# A minibinder against a SnoaL-like protein

The starting design was an 89-residue minibinder that rested two helices against its target, a SnoaL-like domain-containing protein from Azospirillaceae, and laid its C-terminal tail alongside them. All structures here were computed, and each change in binding reflects a prediction for that variant, with nothing measured.

Target sequence: MNDLDTLLAKQALHDLNMAYNRAVDRADEALLRSLWHPDATVDFGYFTGSAAEFCGLAVGATGGLARSFHMAGNEWFDIRGDQAVGEIYSLTLAAASGADTDSILYGRYLDRYERREGLWKFSHRQYLMDWNASPARTVCWDQGVFALMQHRGGHAPGDAVYGLWNA

Starting binder: DDDDFDDEEDAFLESYLRNPYIRRFFIRLAKQLNRRFPDNSSDEFSQIVNYLASFFEQGDGPSPAERREAKRLFRRLLRSGQLFPLFVV

From the binder's first helix, Phe12 and Tyr16 met target Leu65. From the second, Tyr21 and Phe25 covered target Leu57, while Arg24 and Arg28 formed salt bridges with target Glu53. The tail, Phe84 to Val89, combined hydrophobic packing with backbone hydrogen bonds to target Tyr46, His70, Tyr20 and Tyr109.

## Tyr21Phe and Phe84Tyr

With Tyr21Phe and Phe84Tyr, the binder was predicted to hold the target about as strongly as the starting design did. Phe21 still lay against target Glu53, Gly56 and Leu57, and Tyr84 kept the old ring's contacts, from target Thr62 to Ala96. Trading these hydroxyls apparently mattered little, and neither mutation was kept.

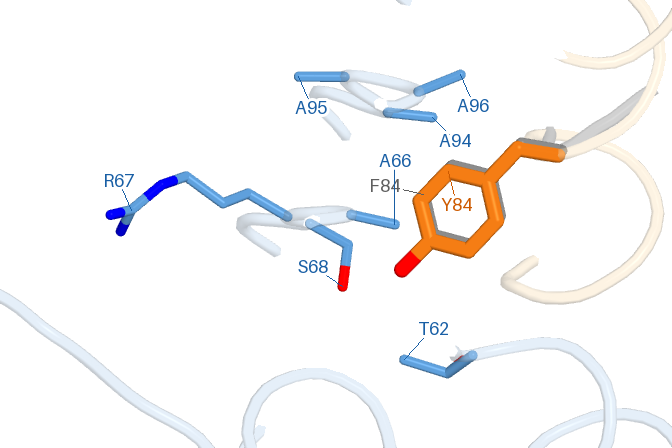
Phe84Tyr beside target Thr62, Ala66 to Ser68 and Ala94 to Ala96, with the old side chain gray, the new one orange and target residues blue. Throughout, dashed lines are the polar contacts of just the one model drawn; the text counts only contacts that most of the models share.

## Arg79Gln

One would have expected the Arg79Gln mutant to bind about as tightly as the starting design. From the binder's fourth helix, either side chain leaned on target Gly98. Arginine had made no salt bridge there, so its charge was probably dispensable. The mutation was not retained.

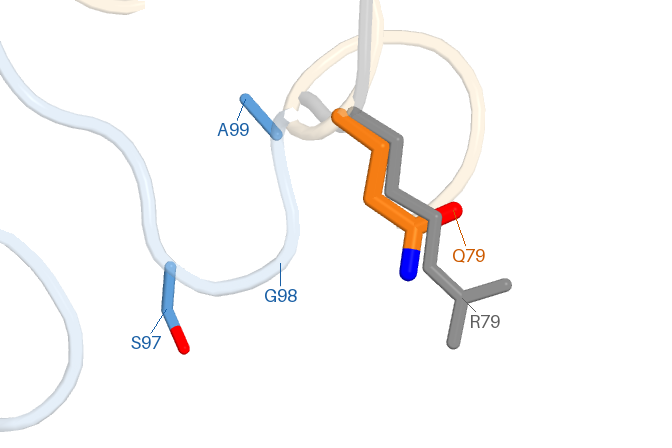
Arg79Gln near target Ser97, Gly98 and Ala99.

## Phe25Ser

Phe25Ser underperformed the starting design in predicted binding and was discarded. The binder's phenyl ring had sat against target Tyr46, Phe47 and Leu57, whereas serine only grazed Tyr46 and Leu57. A small polar residue presumably left this hydrophobic patch poorly covered.

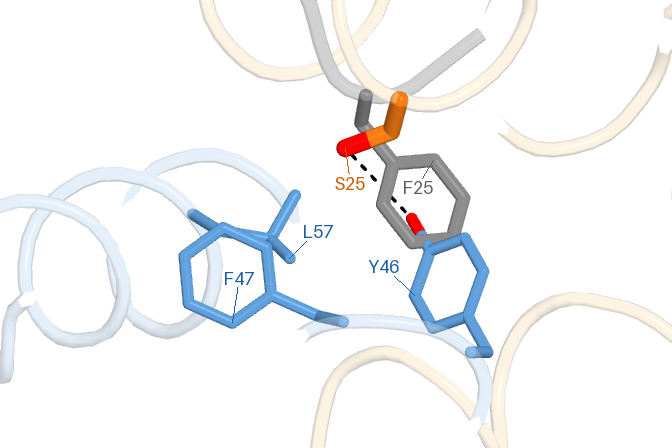
Phe25Ser with target Tyr46, Phe47 and Leu57.

## Arg24Asn

The computed effect of Arg24Asn on binding was roughly neutral. The shorter, uncharged asparagine gave up the salt bridge to target Glu53 and hardly reached that residue. Binder Arg28 also paired with Glu53, which may have cushioned the loss. Arg24 stayed.

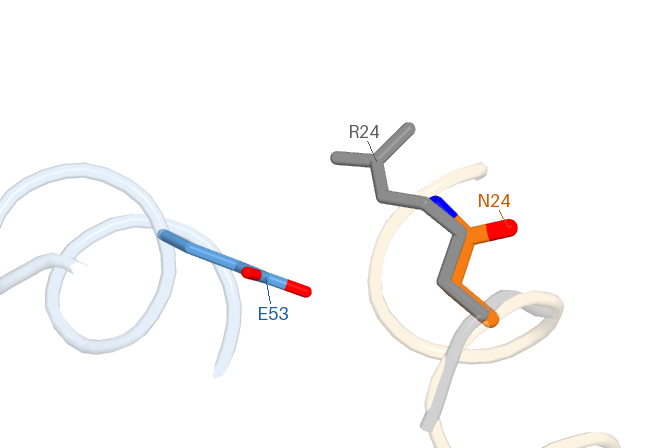
Arg24Asn opposite target Glu53.

## Tyr21His

Upon Tyr21His, the complex was predicted to form about as readily as before. Histidine lost the contact with target Glu53 but still covered Gly56 and Leu57. Glycine leaves a flat spot on a helix, and a smaller ring seemed to suit it equally well. The starting design remained the best so far.

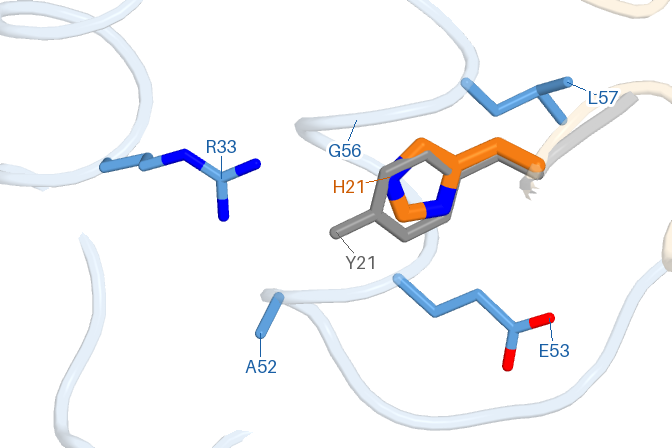
Tyr21His among target Arg33, Ala52, Glu53, Gly56 and Leu57.

## Tyr21Gln and Val89Tyr

The Tyr21Gln and Val89Tyr mutant came out as affinity-lowering in the prediction and was set aside. Gln21 left target Glu53, Gly56 and Leu57 for Gly60. At the binder's tip, Tyr89 kept its backbone hydrogen bonds but exchanged target Phe44, Tyr46 and Tyr127 for Phe54 alone. Both positions lost packing, so neither mutation could be singled out.

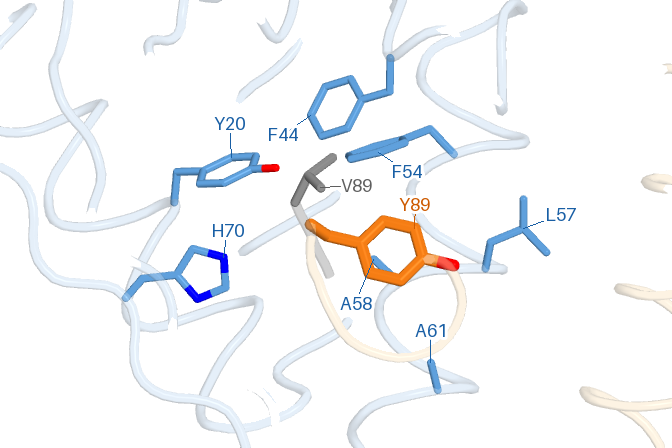
Val89Tyr with target Tyr20, Phe44, Phe54, Leu57, Ala58, Ala61 and His70.

## Leu86Arg

Given Leu86Arg, the binder was expected to grip the target less strongly than the starting design. Arginine preserved both the packing and the backbone hydrogen bond with target Tyr46, so its own contacts did not explain the drop. Elsewhere, binder Phe84 slipped off target Thr62 and Ala66, perhaps because the charge unsettled this hydrophobic tail. Leucine stayed.

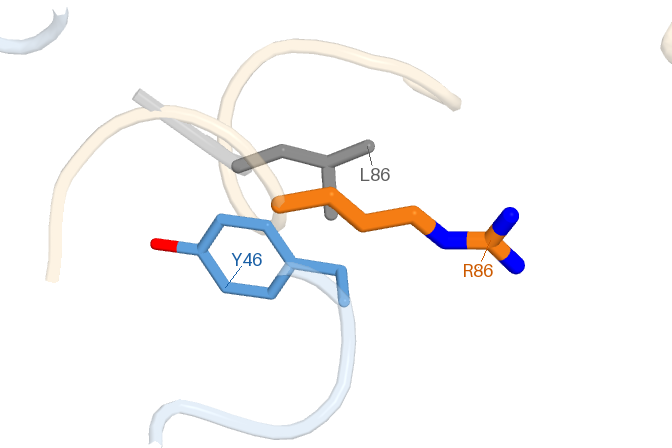
Leu86Arg against target Tyr46.

## Val89Leu

One would have expected Val89Leu to leave binding about as tight as at the start. Leucine kept valine's backbone hydrogen bonds and its packing on target Phe44, Tyr46 and Tyr127, and also reached Leu105. The site evidently had room for a larger aliphatic group, but this one was not adopted.

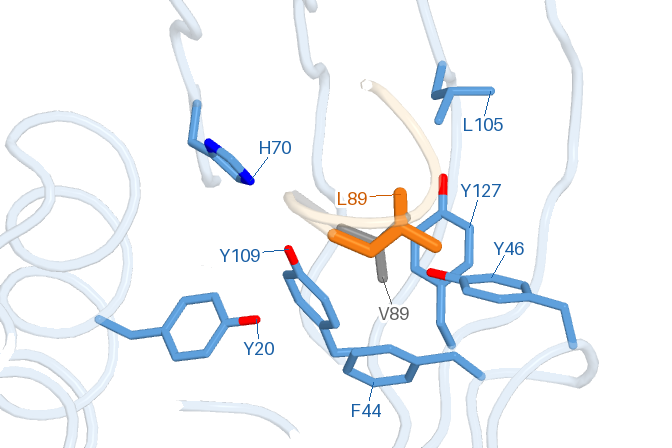
Val89Leu among target Tyr20, Phe44, Tyr46, His70, Leu105, Tyr109 and Tyr127.

## Phe12Pro

Phe12Pro roughly matched the starting design in modelled binding and was not kept. Phenylalanine had rested on target Leu65, while proline made no lasting contact. Binder Leu78 picked up target Ala96 as Phe84 let go of it. The ring at position 12 thus appeared expendable.

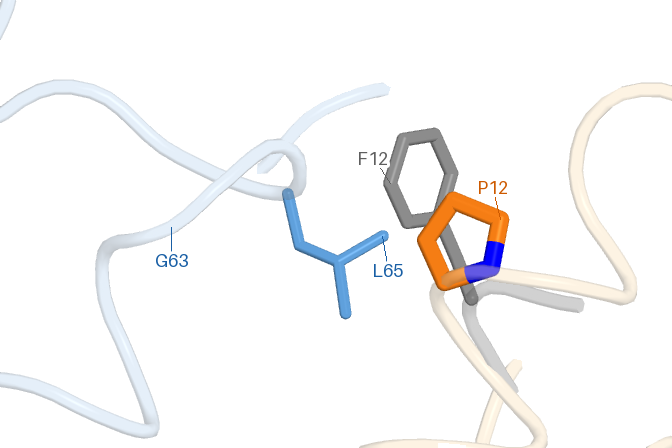
Phe12Pro near target Gly63 and Leu65.

## Phe84Val

The predicted effect of Phe84Val was close to neutral, leaving the starting design in place. Of the broad target surface the ring had covered, valine touched only Ala66 and Ala96. That extensive aromatic packing had apparently contributed less than its size suggested.

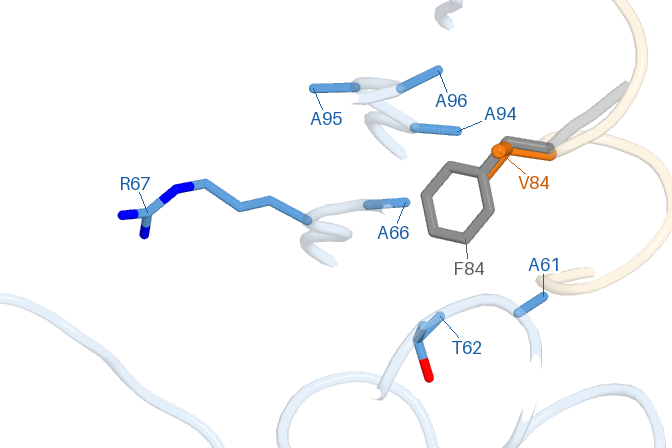
Phe84Val with target Ala61, Thr62, Ala66, Arg67 and Ala94 to Ala96.

## Phe12Ser and Phe84Ala

Upon Phe12Ser and Phe84Ala, the complex was predicted to form more readily, and this mutant became the best design so far. Ser12 made no persistent contact, and Ala84 retained only target Ala96. Other binder residues moved in: Phe74 onto target Leu65, Leu78 onto Ala96, and Phe87 from Ala61 to Thr62. Removing bulk may have let the binder settle differently, although neither mutation was tried alone.

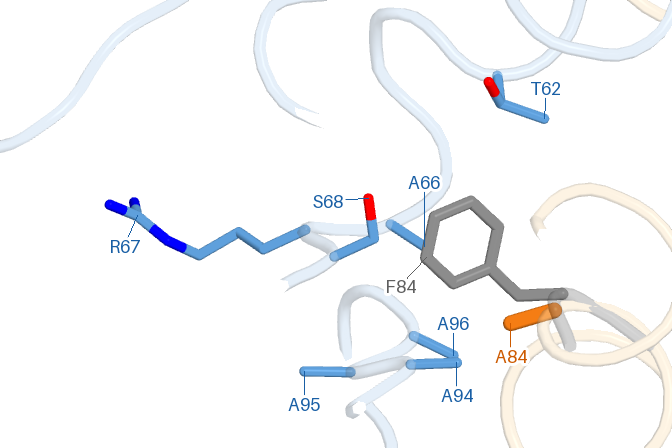
Phe84Ala beside target Thr62, Ala66 to Ser68 and Ala94 to Ala96.

## Val89Pro

Val89Pro was predicted to lower affinity relative to the best design so far. Proline maintained the backbone hydrogen bonds to target Tyr20 and Tyr109 but lost the packing on Tyr46, while binder Phe74 and Leu78 came off target Leu65. Its rigid ring may have constrained how the tail seated. It was dropped.

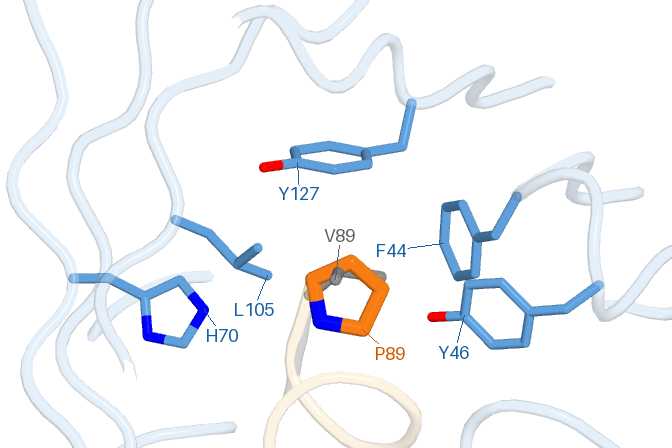
Val89Pro among target Phe44, Tyr46, His70, Leu105 and Tyr127.

## Leu29Trp

Carrying Leu29Trp, the binder was expected to bind less strongly than the best design so far. Leucine, in the second helix, had only brushed target Tyr46, and tryptophan found no stable target contact. The binder shifted on the target, with Phe74 and Leu78 leaving target Leu65. The indole probably disturbed the fit indirectly, and it was not kept.

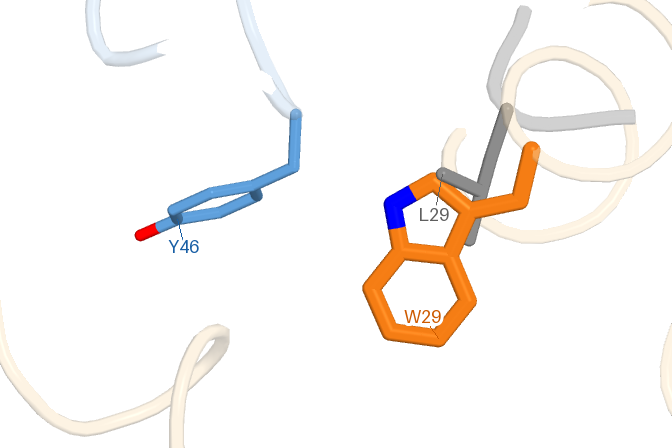
Leu29Trp near target Tyr46.

## Val88Ala

One would have expected the Val88Ala mutant to bind more tightly than the best design so far, which it replaced. Valine had lain against target Ser68 and Ala94. Alanine instead packed on Thr92 and Leu105, keeping the backbone hydrogen bond to His70 and adding one to Thr92. Binder Pro85 also gained a backbone hydrogen bond to target Tyr46, though Gly81 lost its bond to target Ser103. The smaller side chain seemed to let the tail reposition against the target's strands.

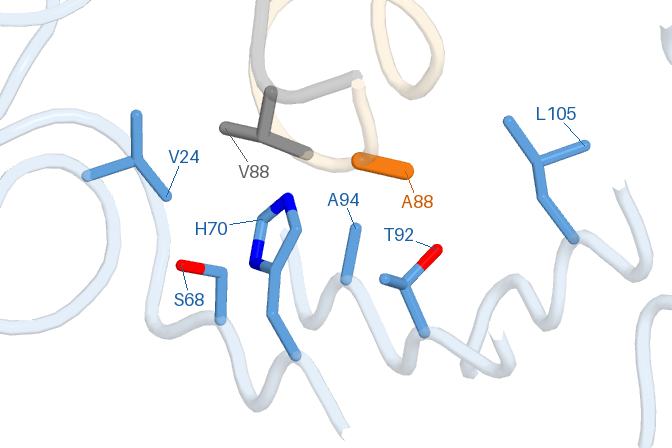
Val88Ala with target Val24, Ser68, His70, Thr92, Ala94 and Leu105.

## Val89Met

Val89Met outperformed the best design so far in predicted binding and was carried forward. Methionine kept the backbone hydrogen bonds and the contact with target Phe44, but traded Tyr46 and Tyr127 for Phe54, Leu57 and Ala58. Its flexible, unbranched chain plausibly reached this hydrophobic helix face without straining the tail, perhaps helped by Ala88. Binder Ser12 and Leu13 also came against target Leu65.

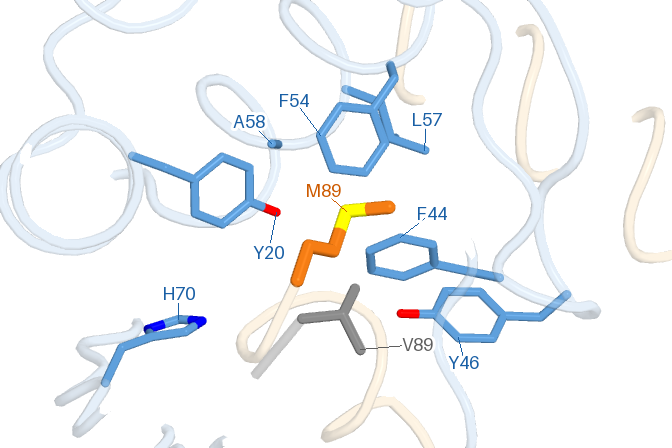
Val89Met among target Tyr20, Phe44, Tyr46, Phe54, Leu57, Ala58 and His70.

## The resulting design

The best design overall combined Phe12Ser, Phe84Ala, Val88Ala and Val89Met. It was predicted to bind far better than the starting design, with a confidently modelled interface.

Final binder: DDDDFDDEEDASLESYLRNPYIRRFFIRLAKQLNRRFPDNSSDEFSQIVNYLASFFEQGDGPSPAERREAKRLFRRLLRSGQLAPLFAM

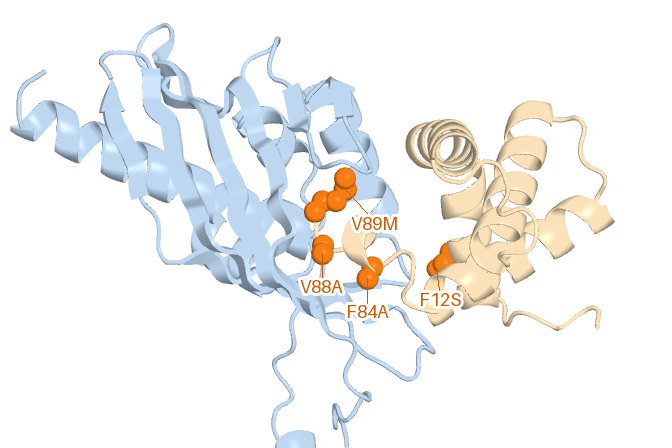
The final complex, with the target pale blue, the binder pale orange and the side chains that differ from the start as orange spheres.

## What this target wants

The predictions favored a hydrophobic tail anchored by its backbone: binder Pro85 to target Tyr46, Ala88 to His70, and Met89 to Tyr20 and Tyr109. They preferred a small side chain at binder position 88, a long, flexible, nonpolar one at 89, and leucine over arginine at 86.

On the helices, they supported keeping Phe25 over target Tyr46 and Leu57, and accepted tyrosine, phenylalanine or histidine at binder position 21. Small residues at 12 and 84 were favored as a pair, while the charges at 24 and 79 each seemed optional. The predictions argued against serine at 25, tryptophan at 29, proline at 89, and the combination of Gln21 with Tyr89.